# Minibinder design review: an ImmA/IrrE family metallo-endopeptidase

The target is an ImmA/IrrE family metallo-endopeptidase from Actinomycetes.

Target sequence: MKRGFGSTARALAIEVRAEVGLTPHAVLDPLLIADEYGIDVYRLSDTDCDQAALRHFLVDRPDAFSGALIPLGDGVVILENDEHSPVRRKSTLCHELAHVLLEHPFTTRLVGDTGCRLTNRDLEEEAAFLSGELMIPREAALRLAWRDATDEMVSAKHQISVEAARWRMNASGARKIVERSRRKSRPER

Starting binder: MRTSPETWREVADRYPEAAAGVSPEQLAAVAQATDGDPEFIASFARILKSPGFRESLLRQARERR

Predicted starting complex, target first:
Amino acid sequence: MKRGFGSTARALAIEVRAEVGLTPHAVLDPLLIADEYGIDVYRLSDTDCDQAALRHFLVDRPDAFSGALIPLGDGVVILENDEHSPVRRKSTLCHELAHVLLEHPFTTRLVGDTGCRLTNRDLEEEAAFLSGELMIPREAALRLAWRDATDEMVSAKHQISVEAARWRMNASGARKIVERSRRKSRPER
Amino acid sequence: MRTSPETWREVADRYPEAAAGVSPEQLAAVAQATDGDPEFIASFARILKSPGFRESLLRQARERR
Repeated sequence: MKRGFGSTARALAIEVRAEVGLTPHAVLDPLLIADEYGIDVYRLSDTDCDQAALRHFLVDRPDAFSGALIPLGDGVVILENDEHSPVRRKSTLCHELAHVLLEHPFTTRLVGDTGCRLTNRDLEEEAAFLSGELMIPREAALRLAWRDATDEMVSAKHQISVEAARWRMNASGARKIVERSRRKSRPER
Repeated sequence: MRTSPETWREVADRYPEAAAGVSPEQLAAVAQATDGDPEFIASFARILKSPGFRESLLRQARERR
């Protein structure tokens, strides 16, 4: 990730949540963000399309496609694999919306007019970081950690998978921060 | 998931009929959203090109209103 990105992304996540009426501690409904930014979300299974191709993604290889930002007309839409669980669909939507909020291009330029570019790996790292902050901001993760919330409690509260909850609590650093604060308060001997 | 020039160029080279009529931006978006397997990318491009695809999205939009 580029210098200063973490601080910028944390602030952006709080700002975006506030724009849709959510405190940092509230459970995120990513559809509120999609609506605010004019991004329609469509279900892959409910499309009139090539049926062999549809079956390919919904039945034959359900993990080959989770969701995508698709340029369509003069805008962008999200097409999601709605055969995935609701908790997986939430994570997918947060990730795709992060690309929108960060204004990531659909193609990577090797050389631009400004002489600057990000690799696809860098863009995915940025999107993952912002997606985590959108789902559970660092402030909220800290409060959960101070309350000794388990991954299962976080998963239930935020309606995300246990794996996503574990990842978010680890990536935020919240539990390490709380552990260090508790150690500092303990007698030395 | 990656959006690389090599990935979408490979799809266009190996599956020209599937890639025809799909913008480079659409193809790159699909490549980033899949496992990067050119066959799966080509299959998704066929979904986007399907004659009823756009109208089915409009139908979903009306159902939300």

Every structure and binding outcome described here is a computational prediction rather than a measurement.

## Round 1: Ser43Arg, Arg46Glu, Ser56Met

In the binder, Ser43 hydrogen-bonds to target His56 and touches Phe57, Arg46 rests on target Asp50, and Ser56 hydrogen-bonds to the target's Asp48 backbone. With all three replaced, the design is far less likely to bind, by the model. No reliable pose emerges. Placing glutamate near Asp50 may contribute through repulsion.

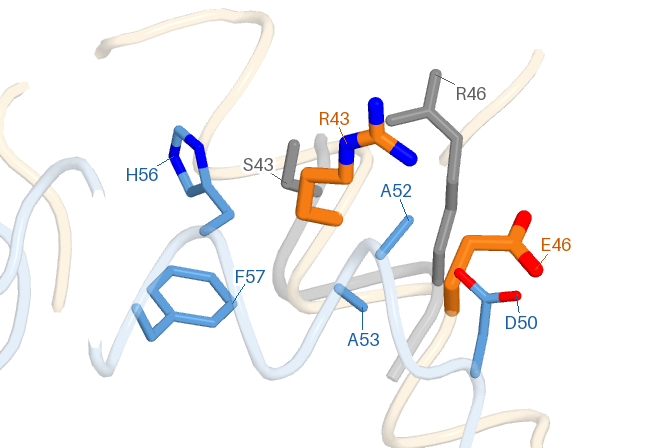
Ser43Arg and Arg46Glu near target Asp50, His56 and Phe57, with old side chains gray, new ones orange and target residues blue. In every panel, a dashed line is a polar contact in that particular model; the discussion ignores those that don't recur across predictions.

## Round 2: Val30Tyr

Binder Val30 grazes target Ile70. Tyrosine here is predicted to bind much worse. The model cannot place the binder confidently, so contacts offer no explanation.

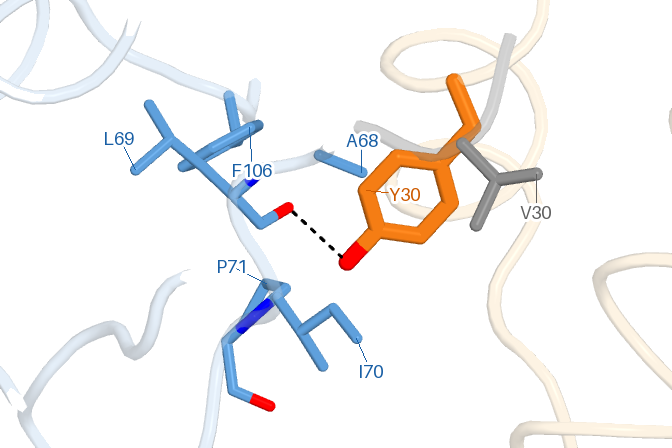
Val30Tyr near target Ile70 and Pro71.

## Round 3: Ser4Asn, Gln26Gly, Ala61Ile

Ser4 and Ala61 brush target Asn120 and Tyr42, respectively, while Gln26 hydrogen-bonds to the target's Pro71 backbone. The variant badly underperforms in silico. Its pose is uncertain; glycine removes a hydrogen-bonding side chain and may weaken the second helix.

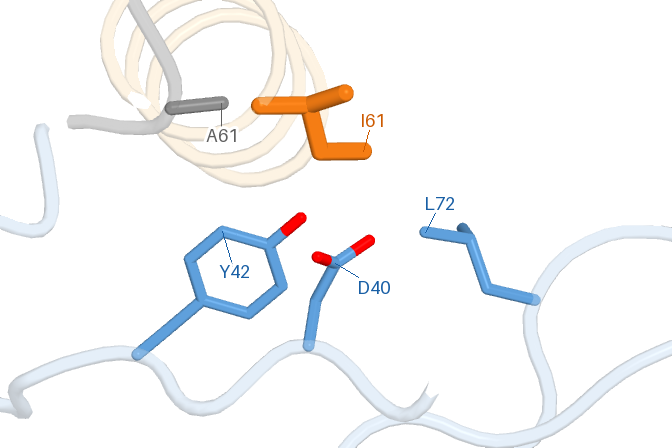
Ala61Ile near target Tyr42 and Leu72.

## Round 4: Ala28Val, Val30Leu, Leu57Gln

Ala28 skims target Phe106 and Thr107, Val30 skims target Ile70, and Leu57 lies against target Tyr42. These substitutions are expected to reduce affinity sharply. No dependable pose results, though lost hydrophobic packing at Leu57 is a plausible cause.

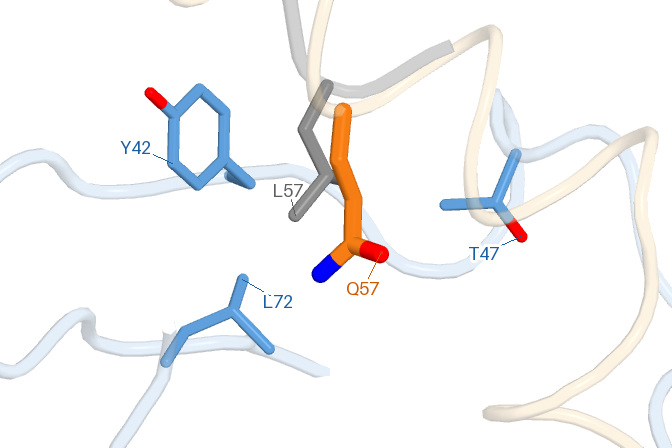
Leu57Gln, laid onto the earlier pose, near target Tyr42 and Leu72.

## Round 5: Thr3Ile, Val30Tyr, Phe40Asp

Thr3 makes a backbone hydrogen bond to target Asn120, Val30 lies just within reach of target Ile70, and Phe40 covers target His56, Phe57, Arg61 and Ala64. The modelled interface improves, and this design becomes the incumbent.

Binder Asp40 hydrogen-bonds to target His56 and forms a salt bridge with Arg61, suggesting that this patch prefers an acid. Tyr30 meets target Pro71, while Ile3 has no lasting contact. Val30Tyr fared poorly alone, so its effect appears to depend on context, and no single substitution can take the credit.

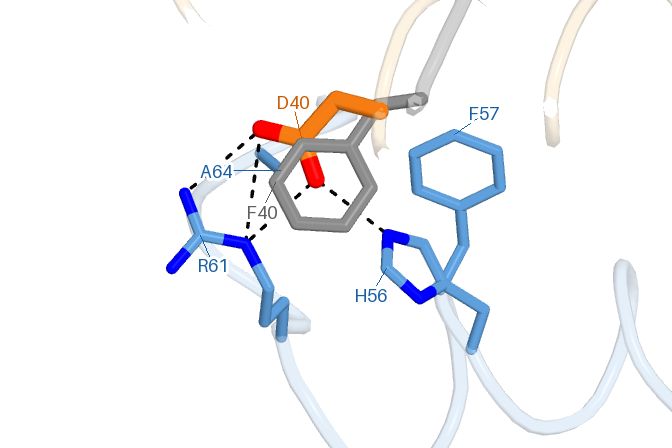
Phe40Asp near target His56, Phe57 and Arg61.

## Round 6: Ala33Phe, Gln60Met

Ala33 lightly touches target Ala64, Ser66 and Gly67; Gln60 rests on target Tyr42. The pair outperforms the incumbent in silico and is carried forward.

In a shifted pose, Phe33 reaches target Ala68 and Cys116, Met60 contacts target Tyr42 and Asp46, and binder Gln26 hydrogen-bonds to the backbone of target Arg109 and Leu110. Added nonpolar packing may help at either position.

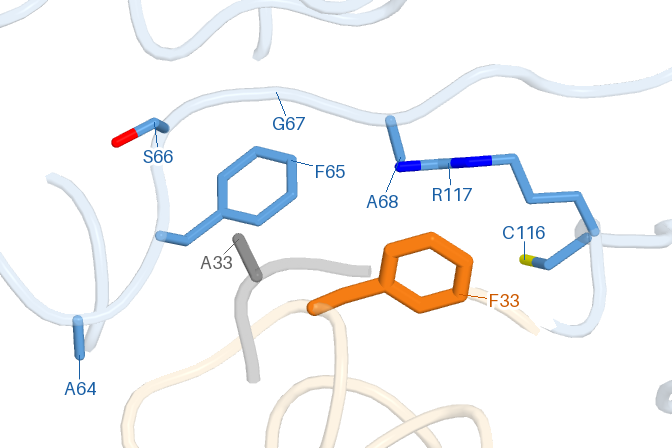
Ala33Phe near target Ala68 and Cys116.

## Round 7: Asp40Tyr

Binder Asp40 holds target His56 by a hydrogen bond and Arg61 by a salt bridge. With tyrosine, the design is predicted to bind worse, so aspartate stays. The ring covers much the same surface as the original phenylalanine but makes neither polar interaction. Charge pairing seems to matter more here than coverage.

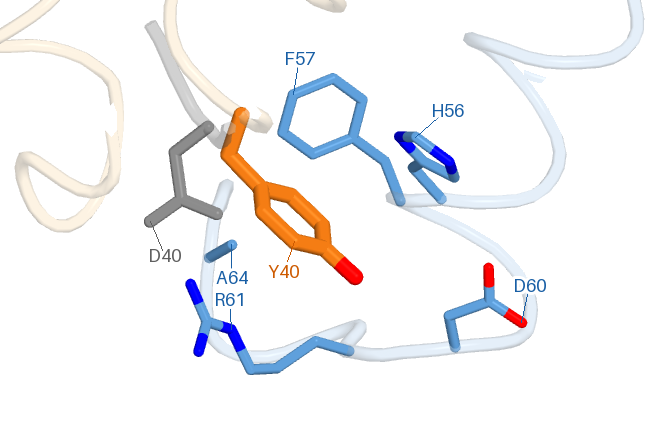
Asp40Tyr near target His56 and Arg61.

## Round 8: Ile47Lys, Arg54Gln

Ile47 nestles against target Cys49, Ala53 and Phe57, and Arg54 forms a salt bridge with target Asp113. By the model, the variant is much less likely to bind. It has no trustworthy pose. Putting a charge in a hydrophobic patch and removing an ion pair could both be costly.

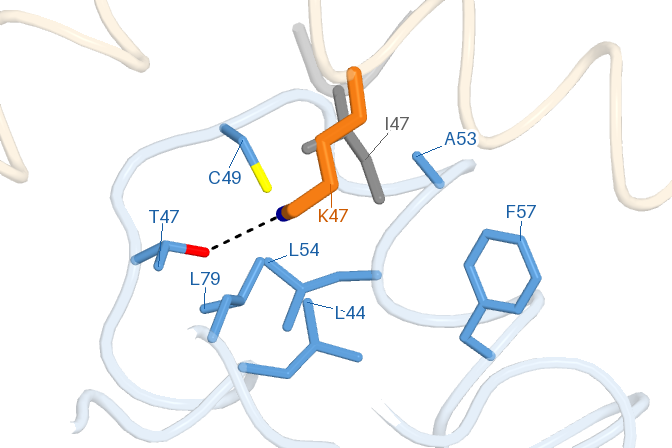
Ile47Lys near target Cys49, Ala53 and Phe57.

## Round 9: Glu39Thr, Met60Val, Ala61Phe

Glu39 leans on target His56, Met60 spans target Tyr42 and Asp46, and Ala61 makes a backbone hydrogen bond to that tyrosine. The modelled interface deteriorates.

Thr39 only grazes the target, Val60 no longer reaches Asp46, and Phe61 lacks the hydrogen bond. The pose shifts and binder Gln26 loses its backbone partners. Shorter reach at positions 39 and 60 may be partly responsible.

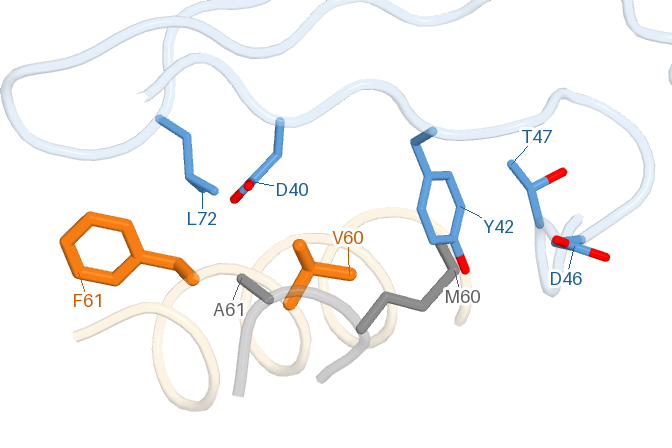
Ala61Phe and Met60Val near target Tyr42, Asp46 and Leu72.

## Round 10: Ala29Tyr, Glu39Arg

Ala29 brushes target Leu110 and Leu118, while Glu39 contacts target His56. Predicted binding is essentially unchanged, and the incumbent stays.

Tyr29 hydrogen-bonds to the backbone of target Leu69 and Phe106, but Arg39 sits near the like-charged target Arg61, and Gln26 loses its hydrogen bonds. Gains and losses may cancel.

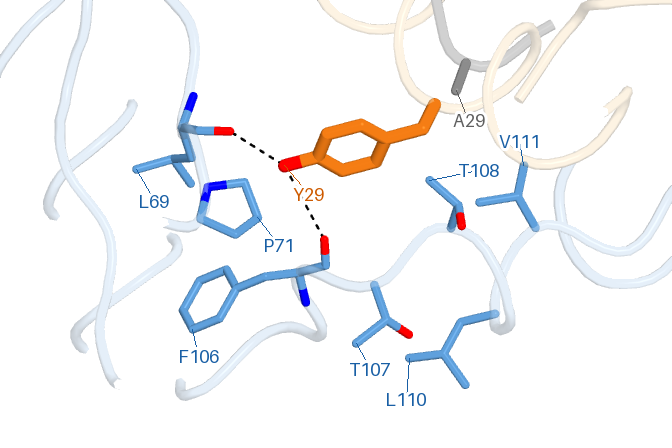
Ala29Tyr near target Leu69, Phe106 and Thr108.

## Round 11: Phe33Arg, Asp35Tyr, Phe44Glu

Phe33 contacts target Ala68 and Cys116, Asp35 pairs with target Arg61 and shares a backbone hydrogen bond with Ala64, and Phe44 lies on target Phe57 and Phe65. The combination underperforms in silico.

The binder shifts, leaving Arg33 and Tyr35 without steady partners. Glu44 hydrogen-bonds to the backbone of target Leu110 and Val111, apparently a poor exchange for the lost aromatic packing and salt bridge.

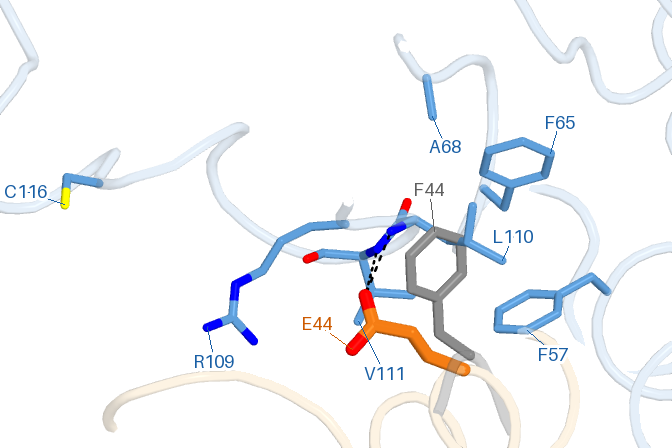
Phe44Glu near target Phe57, Phe65, Leu110 and Val111.

## Round 12: Leu48Phe, Arg64Tyr

Leu48 skims target Ile70. Arg64 forms a salt bridge with the target's Asp40, hydrogen-bonds to its Val41 backbone and touches its Tyr42. The substitutions are expected to reduce affinity.

Phe48 gains packing on target Ile70, but Tyr64 keeps only the Tyr42 contact, and binder Gln26 again lets go. The polar losses probably outweigh the added packing.

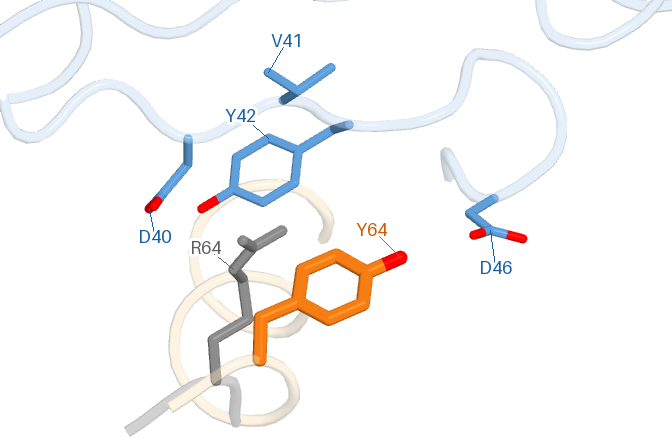
Arg64Tyr near target Asp40, Val41 and Tyr42.

## Round 13: Thr34Met, Arg46Ile, Ser56His

Thr34 touches target Phe57, Arg46 touches target Asp50, and Ser56 hydrogen-bonds to the target's Asp48 backbone. This variant is predicted to bind far worse.

The pose moves: Met34 has no stable contact and His56 of the binder loses the hydrogen bond, although Ile46 contacts target Asp50 and Ala53. Serine's small size may suit the close approach to the target backbone, but neither replacement for it is tested alone.

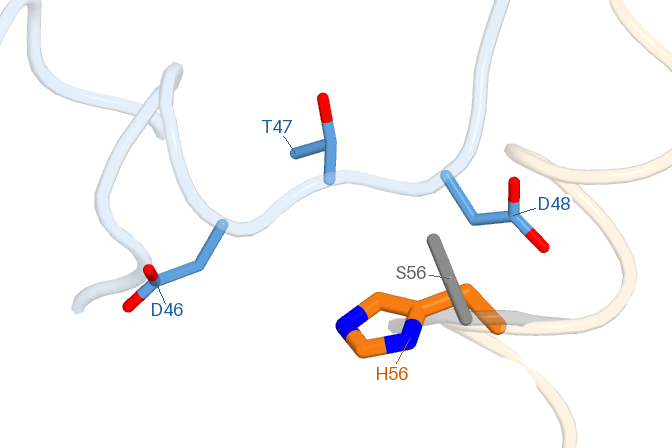
Ser56His near target Asp46, Thr47 and Asp48.

## Round 14: Phe33Met

Phe33 sits against target Ala68 and Cys116. With methionine, the design is more likely to bind, by the model, and becomes the incumbent. Met33 contacts target Leu110 instead. A flexible nonpolar chain may fit this spot more easily than a rigid ring.

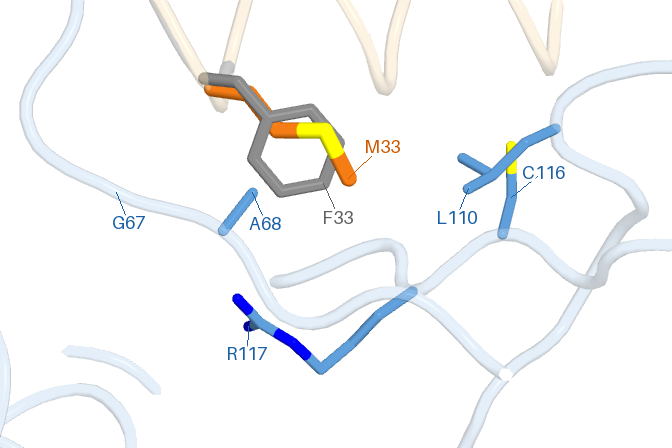
Phe33Met near target Ala68, Leu110 and Cys116.

## Round 15: Ala45Glu

Ala45, in the third helix, makes no consistent target contact. The modelled interface deteriorates sharply with glutamate. Glu45 also has no partner, yet the pose shifts, parting Thr34 from target Phe57 and Asp35 from target Ala64. Direct contacts do not explain this; disturbed packing within the binder is one possibility.

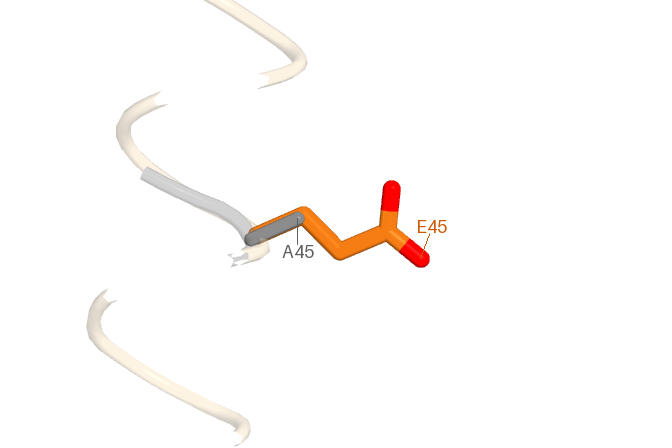
Ala45Glu, with no target residue close enough to draw.

## Round 16: Val11Leu, Met33Phe

Val11 has no regular contact with the target, and Met33 rests on target Leu110. Together the substitutions underperform in silico. Leu11 stays off the interface, while Phe33 touches target Ala68 and Leu110. Reaching Leu110 thus seems insufficient in itself. The result agrees with a preference for methionine, though Val11Leu may contribute.

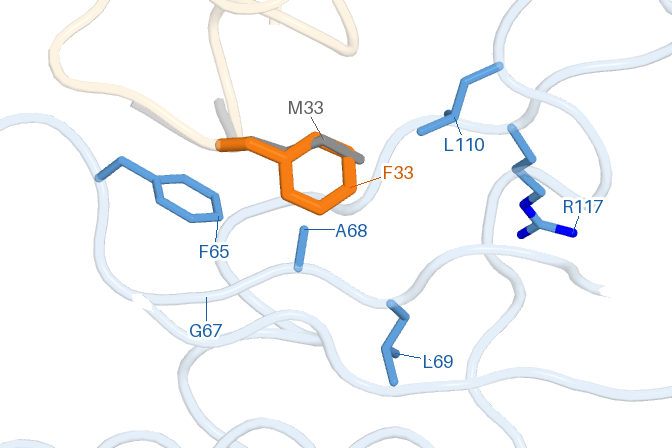
Met33Phe near target Ala68 and Leu110.

## Round 17: Thr34Ser

Thr34, in the loop after the second helix, contacts target Phe57. Serine is predicted to bind worse, so threonine stays. The contact disappears, the pose shifts, and Asp35 releases target Arg61 and Ala64. Since methionine also loses the Phe57 contact, threonine's compact, branched shape may be what seats this loop.

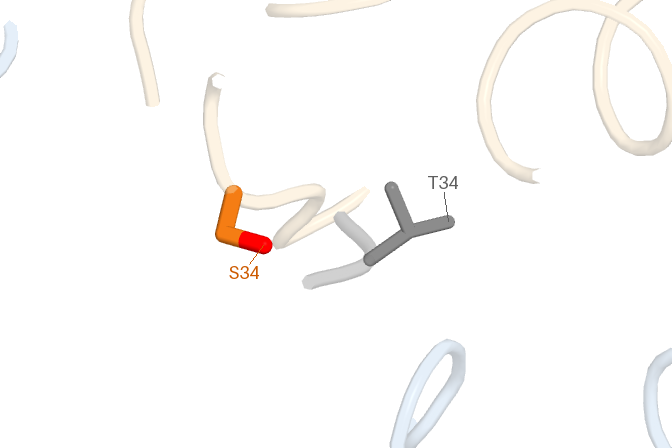
Thr34Ser, with the old binder laid onto the new pose and no target residue close enough to draw.

## The final design and what the predictions favor

The best design comes from round 14 and carries Thr3Ile, Val30Tyr, Ala33Met, Phe40Asp and Gln60Met. It is predicted to bind far better than the starting binder, with a confidently modelled interface.

Final binder: MRISPETWREVADRYPEAAAGVSPEQLAAYAQMTDGDPEDIASFARILKSPGFRESLLRMARERR

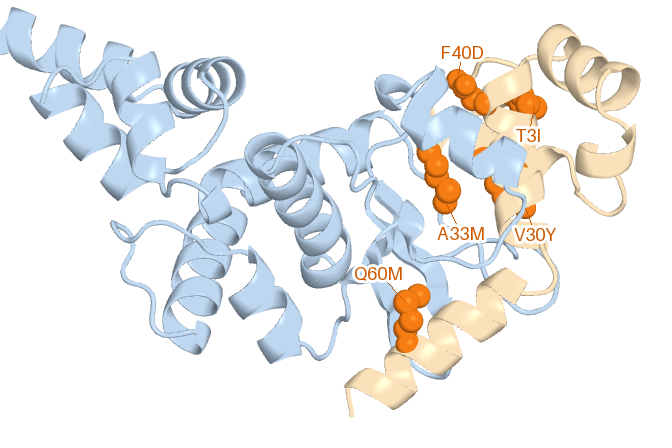
The final complex, with the target pale blue, the binder pale orange and side chains that differ from the start as orange spheres.

The predictions favor acidic binder residues around target Arg61. Asp40, which also hydrogen-bonds to target His56, has the most direct support, and Asp35 and Asp37 add salt bridges. Beside them, binder Thr34, Phe44 and Ile47 provide nonpolar packing on target Phe57.

At target Leu110, the model prefers methionine to phenylalanine at binder position 33, while Gln26 and Tyr30 hydrogen-bond to the target backbone. Along the last helix, binder Phe53 packs against target Leu79, Leu57 and Met60 cover target Tyr42, Ser56 bonds to the target's Asp48 backbone, and Arg64 pairs with the target's Asp40. Support for these positions comes from contacts and combined substitutions, so it is less certain.

The predictions argue against tyrosine at binder position 40, serine at 34 and glutamate at 45, even though that last position has no steady target contact. More tentatively, they disfavor charges at 44 and 47 and bulky side chains at 56 and 61.